The target is a DUF2116 family Zn-ribbon domain-containing protein from Bacteroidota.

Target sequence: MKKICPVCNQEFEGRSDKKFCCDQCRNTYNNNKYADFSNQTRNINRILKSNRKILSDFFAKGVTKLNKERLLKAGYNFDYLTNIYTTRTGNTYHYCYDFGITNIEDNYFLIVEKKEYID

Starting minibinder sequence: QELELRLLSSREVNGHEYSLYEDENGQSHVFKDDKKILSGSKPYFLYFRIKDGKLTAMAADEDGNEIVLEQ

Here is the predicted structure of the unmutated complex.
């Protein structure tokens, strides 16, 4: 019975229970099954990491107060975040990992760093 | 909890916590505070989205399916 290997896409012959052409392809598949998250899931984290990098780059340059248009032009995506902290006075901080923003007036934001972030 | 759980990640939102655990069998468990809200044999990735001004807690599985978590 001719079959197609899901790892290398090569044609091979085997019984119905043989899923891979060789042990190397089987081991590759098994070793990558959890480390090789789908492109869609990795893209979600890529957006979050890109947000973090945009904020950390501004922060490192000393630019910590900036308007929304400047964040958007840099590619910051306001729709994705990892954590939200609201102070007792009602100020809300939106984080992508260890860097975040808070709205301080109209369309202006303050960039902040959470030094004790874990994950 | 009947199984030993290892904390993998947590996401805080306004005094509540969404957390991801792995048990001794490699199964994944997602909690909102102390309540289990999702379980599966596959790993998850926790995050938040804002859609139409609404904050939504999310889990993505390894296949790319996005799951809206209990509020």
């Amino acid at each position: 019975m001719k079959k197609i290997c899901p790892v290398c896409n090569q044609e091979f012959e085997g019984r119905s229970d043989k899923k891979f052409c060789c042990d190397q392809c089987r081991n590759t598949y098994n070793n990558n099954k959890y480390a090789d998250f789908s492109n869609q899931t990795r893209n979600i984290n890529r957006i979050l990491k890109s947000n973090r990098k945009i904020l950390s780059d501004f922060f490192a340059k000393g630019v910590t107060k900036l308007n929304k248009e400047r964040l958007l032009k840099a590619g910051y995506n306001f729709d994705y975040l990892t954590n939200i902290y609201t102070t007792r006075t009602g100020n809300t901080y939106h984080y992508c990992y260890d860097f975040g923003i808070t709205n301080i007036e109209d369309n202006y934001f303050l960039i902040v760093e959470k030094k004790e972030y874990i994950d | 909890q009947e199984l030993e759980l290892r904390l993998l990640s947590s996401r805080e939102v306004n005094g509540h916590e969404y957390s991801l655990y792995e048990d001794e069998n490699g199964q994944s468990h997602v909690f909102k505070d102390d309540k289990k809200i999702l379980s599966g044999s596959k790993p998850y990735f926790l995050y938040f989205r804002i859609k139409d001004g609404k904050l939504t807690a999310m889990a993505a599985d390894e296949d790319g399916n996005e799951i809206v978590l209990e509020q």

Every structure and outcome here is a computational prediction, untested by experiment.

## Mutant 1: R49W

Problem: Does R49W disrupt the binder's predicted association with the target?

Solution: Yes, severely. Binder R49 hydrogen-bonds to target Y80 and rests against it, whereas the mutant cannot be placed reliably. A rigid indole probably cannot reproduce arginine's flexible, polar reach.

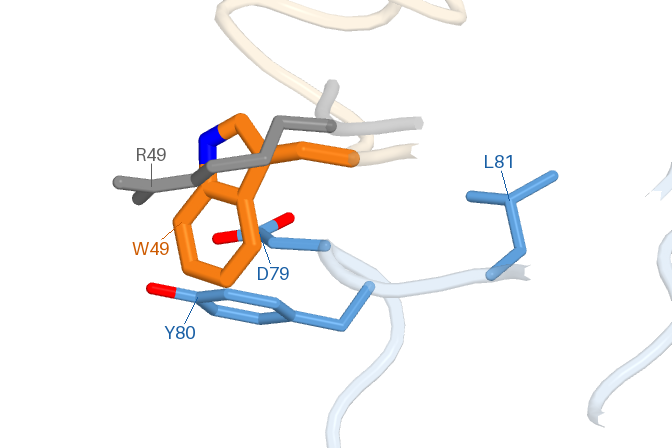
R49W laid onto the starting pose near target D79, Y80 and L81, with the old side chain gray, the new orange and target residues blue. Throughout, dashed lines are the polar contacts of just the one model drawn; the description keeps to bonds found in a majority of the models.

## Mutant 2: F48I+A60V

Problem: Is F48I+A60V tolerated without loss of predicted affinity?

Solution: Yes, and predicted affinity even improves, making this the parent sequence for subsequent mutations. Binder I48 keeps the backbone hydrogen bond to target L81 and extends its packing from target L81 and T82 to N83 and I84. Branched isoleucine may suit this strand-to-strand pairing. Binder position 60 moves from target T41 to Q40, while E12 and V13 lose target I84. This mutant alone cannot apportion the credit.

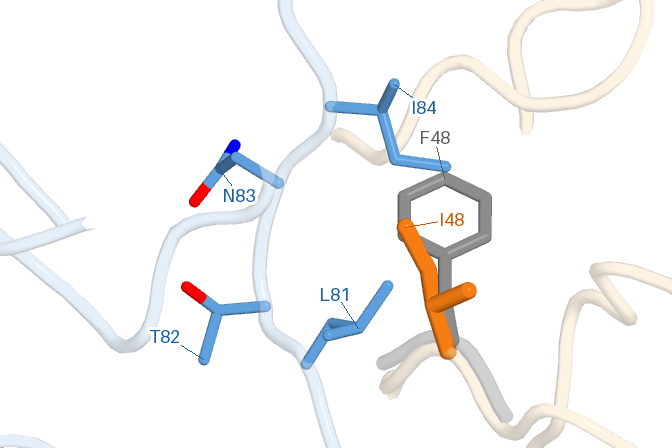
F48I beside target L81, T82, N83 and I84.

## Mutant 3: L8D+I48Y

Problem: Does L8D+I48Y enhance predicted binding?

Solution: No, predicted binding is about the same, and the parent sequence stays. Binder Y48 touches the same residues as isoleucine. Binder D8 gains a salt bridge to target K33, while E66 loses its hydrogen bond to target Q40, so the effects may cancel.

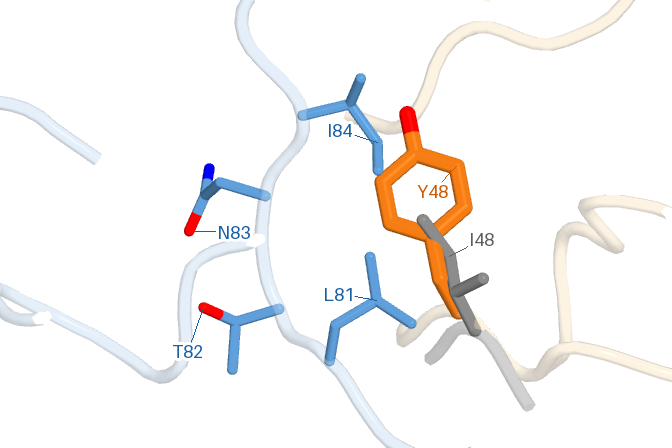
I48Y beside target L81, T82, N83 and I84.

## Mutant 4: I48F

Problem: Is I48F expected to disrupt association?

Solution: Yes, modelled association is much weaker. Restoring phenylalanine removes this position's packing against target I84, shifts the binder and breaks the salt bridge from binder R11 to target D119. This isolates isoleucine's value alongside binder V60. Ring size alone is a doubtful explanation, since tyrosine is tolerated with L8D.

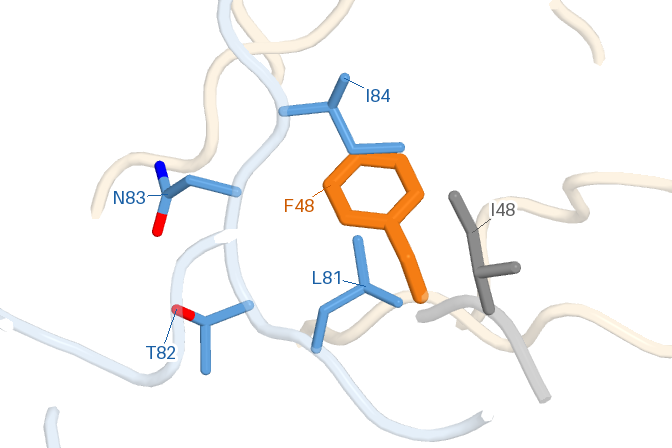
I48F beside target L81, T82, N83 and I84.

## Mutant 5: L8Y+Y47H+I50V+D63E

Problem: Is L8Y+Y47H+I50V+D63E tolerated?

Solution: No, predicted affinity falls sharply, and no convincing complex emerges. In the parent sequence, Y47 lies against target I44 and Y80, and I50 against target D79. Shrinking both may loosen the strand pairing, though neither mutation is tested alone.

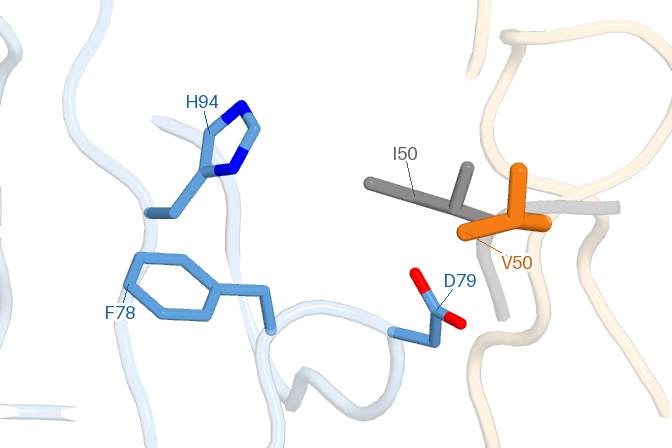
I50V laid onto the parent pose near target F78, D79 and H94.

## Mutant 6: G40S+R49K

Problem: Does G40S+R49K enhance modelled binding?

Solution: No, it greatly reduces modelled binding. Binder K49 still leans on target Y80 but lacks arginine's hydrogen bond, suggesting that positive charge is not enough. Binder position 40 has no consistent target contact either way, though serine could affect the fold.

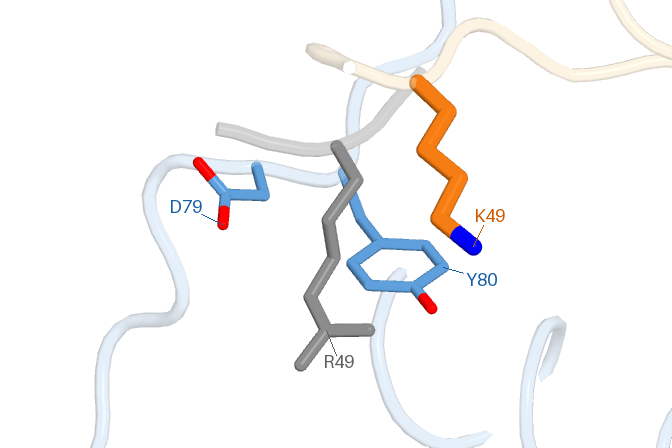
R49K beside target D79 and Y80.

## Mutant 7: I37Y+Y47A+R49V+I50Q

Problem: Does I37Y+Y47A+R49V+I50Q disrupt predicted association?

Solution: Yes, drastically, leaving the binder's placement uncertain. Binder I37 sits off the interface, but Y47, R49 and I50 together engage target I44, D79 and Y80. Replacing that cluster is the likelier cause.

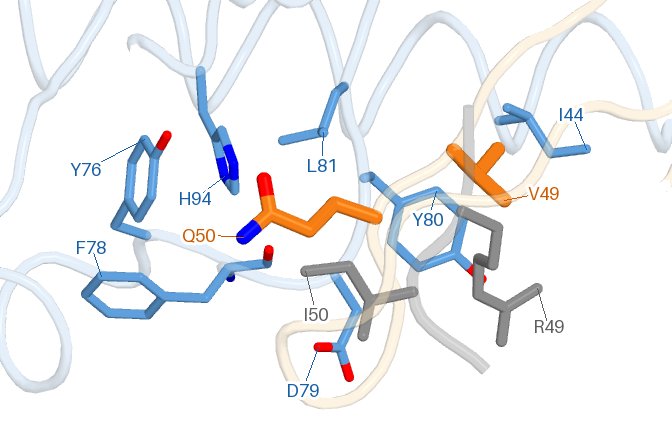
I50Q and R49V laid onto the parent pose near target I44, D79, Y80 and L81.

## Mutant 8: V13A+L38Y+Y44L+L55I

Problem: Is V13A+L38Y+Y44L+L55I tolerated?

Solution: Yes, computed affinity improves, and this becomes the parent sequence. Binder I55 keeps leucine's hydrophobic contact with target I84, which A13 now grazes. Binder E12 regains its backbone hydrogen bond to target I84 and meets target Y85, perhaps because the smaller neighboring alanine lets the strand approach. Binder Y38 stays off the interface, and L44 only brushes target F37. No single mutation can claim the gain.

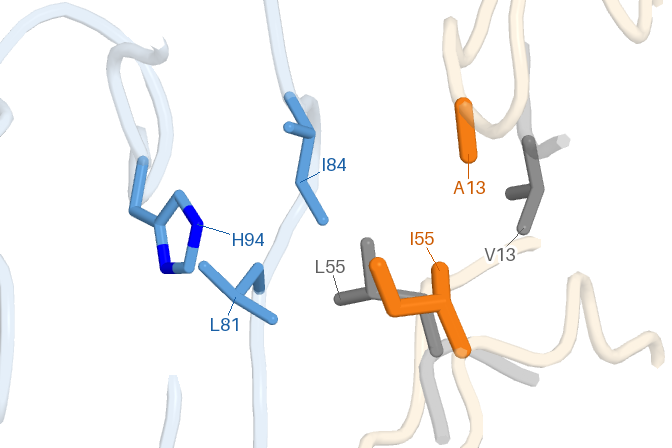
L55I and V13A beside target L81, I84 and H94.

## Mutant 9: G64W

Problem: Does G64W enhance predicted binding?

Solution: No, it reduces predicted binding. Tryptophan adds packing against target N39 and Q40 but loses glycine's backbone hydrogen bond to target S38. Binder D61 and E62 also lose backbone bonds to the target. Glycine may allow a local shape that bulky residues resist.

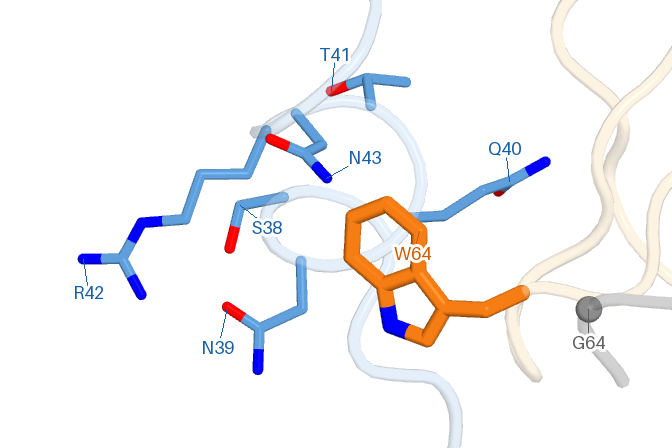
G64W beside target S38, N39, Q40 and T41.

## Mutant 10: P43V+F45N+Y47W+E62F

Problem: Does P43V+F45N+Y47W+E62F disrupt modelled association?

Solution: Yes, severely, with no dependable bound arrangement. In the parent sequence, F45 covers target Y34, I44, N45 and L48, while P43 and E62 touch target F37. Small, polar asparagine probably suits that largely hydrophobic patch poorly, though the other mutations may contribute.

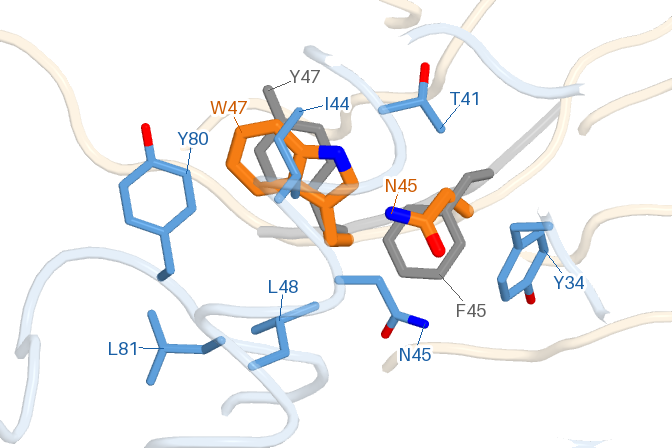
F45N and Y47W laid onto the parent pose near target Y34, I44, N45, L48 and Y80.

## Mutant 11: F45Y+E66V

Problem: Is F45Y+E66V tolerated?

Solution: No, much predicted affinity is lost. Binder Y45 gains hydrogen bonds to target N45 and Y97 but leaves target Y34 and I44. Binder V66 cannot make glutamate's hydrogen bond to target Q40. The new bonds may not repay the cost of burying a hydroxyl, but either mutation could be responsible.

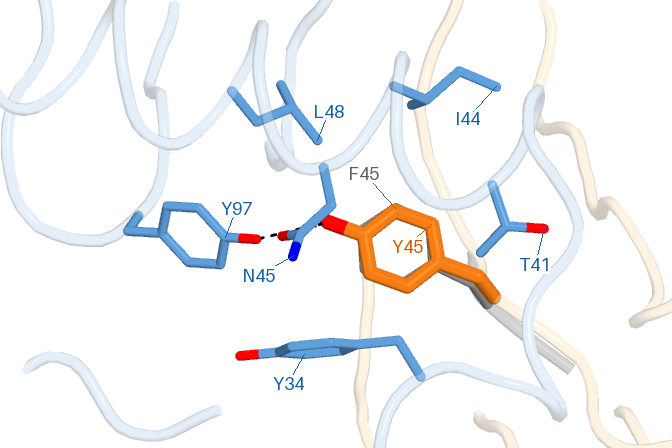
F45Y beside target Y34, I44, N45, L48 and Y97.

## Mutant 12: Y47F+I55M+D63V+E66R

Problem: Does Y47F+I55M+D63V+E66R enhance computed binding?

Solution: No, computed binding drops steeply. Binder F47 and M55 keep their predecessors' partners, and R66 hydrogen-bonds to target Q40 and Y80. Near binder V63, D61 and E62 lose backbone bonds to target T41 and S38. These mixed changes do not clearly explain so large a drop.

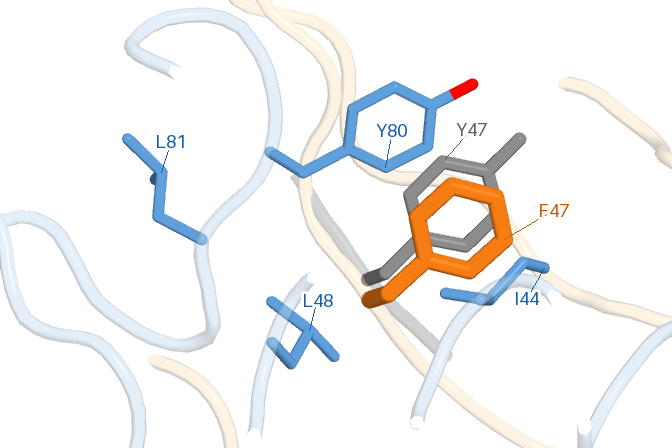
Y47F beside target I44, L48, Y80 and L81.

## Mutant 13: S10W+D63I+G64R+E66T

Problem: Is S10W+D63I+G64R+E66T expected to disrupt association?

Solution: Yes, predicted association is far weaker. Binder W10 settles against target N83, and T66 preserves the bond to target Q40. However, binder positions 61, 62 and 64 lose their backbone bonds to the target, echoing G64W and again hinting that glycine matters.

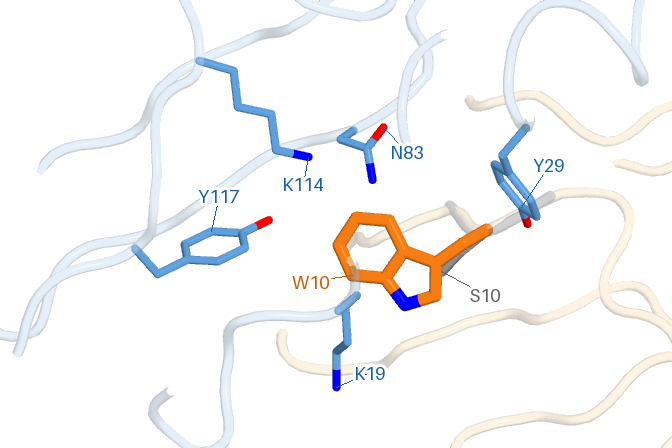
S10W near target K19, Y29, N83 and Y117, with the parent binder laid onto the new pose.

## Mutant 14: Y38E+Y47F+V60F+E66P

Problem: Is Y38E+Y47F+V60F+E66P tolerated?

Solution: No, predicted affinity plunges, and the docking becomes unreliable. Binder P66 cannot keep the hydrogen bond to target Q40 and may distort its own strand. Binder F60 may also crowd the spot where valine meets target T41, but the causes cannot be separated.

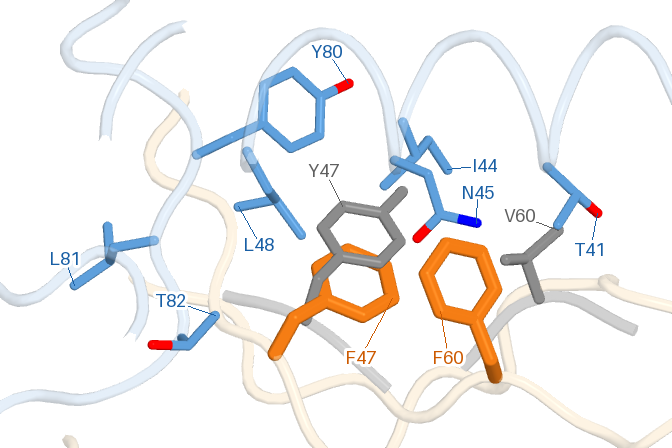
Y47F and V60F near target T41, I44, L48 and Y80.

## Mutant 15: E62K

Problem: Does E62K enhance predicted binding?

Solution: Yes, predicted binding improves, and E62K joins the parent sequence. Lysine gives up glutamate's packing against target F37 and its backbone bond to target S38, and binder D61 loses its bond to target T41. Those bonds therefore appear dispensable. Meanwhile, binder F45 trades target Y34 and I44 for F37 and T41, and binder I48 gains contact with target I84. Reversing the charge near target D36 may relieve repulsion, although the contacts alone do not explain the gain.

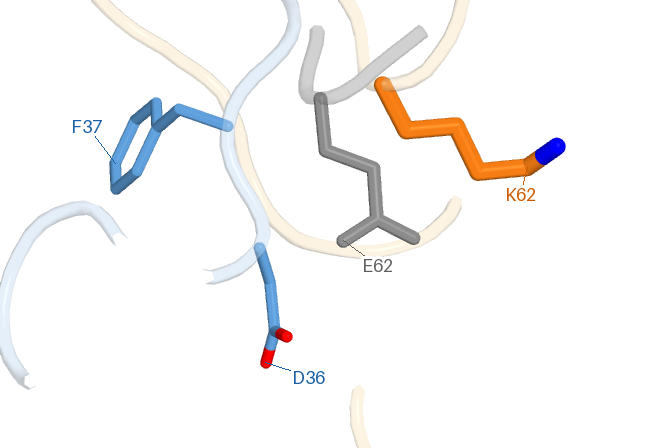
E62K beside target D36 and F37.

## Mutant 16: Y47F+V60F

Problem: Does Y47F+V60F disrupt modelled association?

Solution: Yes, strongly. Binder F47 still touches target I44 and Y80, but F60 swaps target T41 for I44, and binder E66 loses its bond to target Q40. Extra bulk at position 60 is a plausible cause. Yet every mutant containing Y47F fares badly, so the missing hydroxyl may matter too.

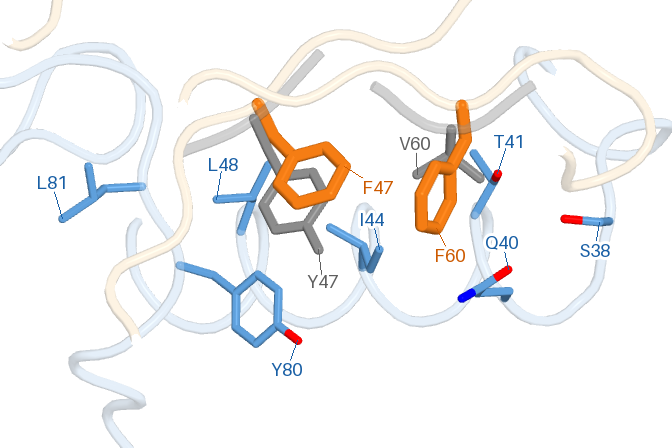
Y47F and V60F beside target Q40, T41, I44 and Y80.

## Mutant 17: F45K+R49V

Problem: Is F45K+R49V tolerated?

Solution: No, predicted affinity is far lower, with no trustworthy pose. Binder K45 brings a charge to the patch around target F37 and L48, and V49 cannot supply arginine's hydrogen bond to target Y80. Both plausibly hurt.

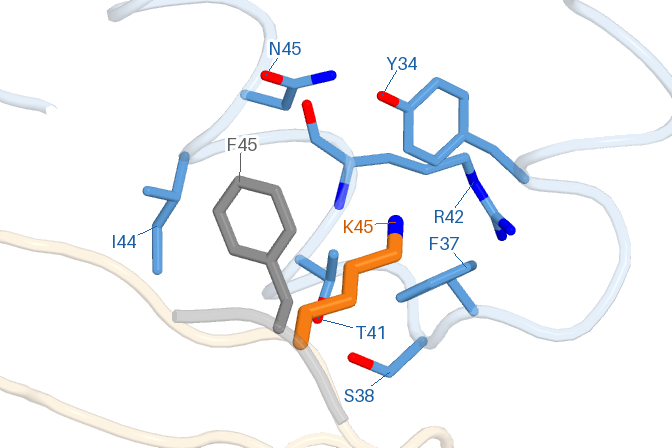
F45K laid onto the parent pose near target F37, T41, I44 and N45.

## What this target wants

The best design is mutant 15, which carries V13A+L38Y+Y44L+F48I+L55I+A60V+E62K and is predicted to bind far better than the start.

Final sequence: QELELRLLSSREANGHEYSLYEDENGQSHVFKDDKKIYSGSKPLFLYIRIKDGKITAMAVDKDGNEIVLEQ

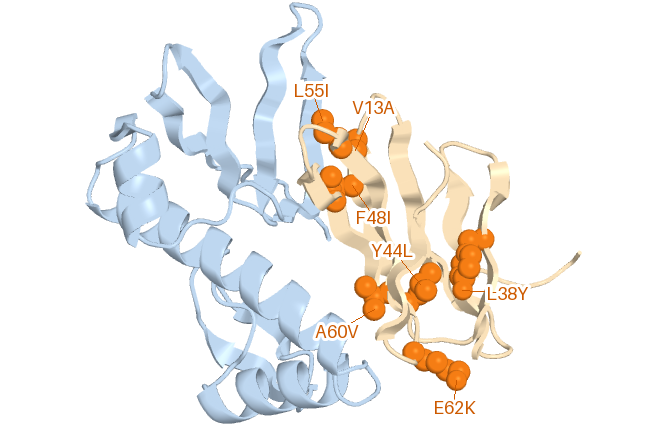
The final complex, with the target pale blue, the binder pale orange and side chains that differ from the start as orange spheres.

The predictions favor a binder that pairs with the target's backbone, through binder I48 and I50 at target L81 and D79, and binder E12 at target I84. Single mutations give the firmest side-chain lessons for the binder: isoleucine over phenylalanine at 48, lysine over glutamate at 62, and arginine at 49 and glycine at 64 over tryptophan. Binder R49 seems valuable because it both packs against and hydrogen-bonds to target Y80.

Contacts and combined mutations suggest the rest. Binder F45 and Y47 supply aromatic cover for the target helix around I44 and L48, while compact V60 fits beside target Q40 and T41. Aliphatic binder I55 meets target I84, polar E66 bonds to target Q40, and R11 pairs with target D119.

The predictions disfavor polar or charged replacements at binder position 45, bulk at 60 or 64, and even conservative swaps of Y47 or R49, though much of that evidence comes from grouped mutations. They favor preserving the fit of these anchors over simply adding contacts.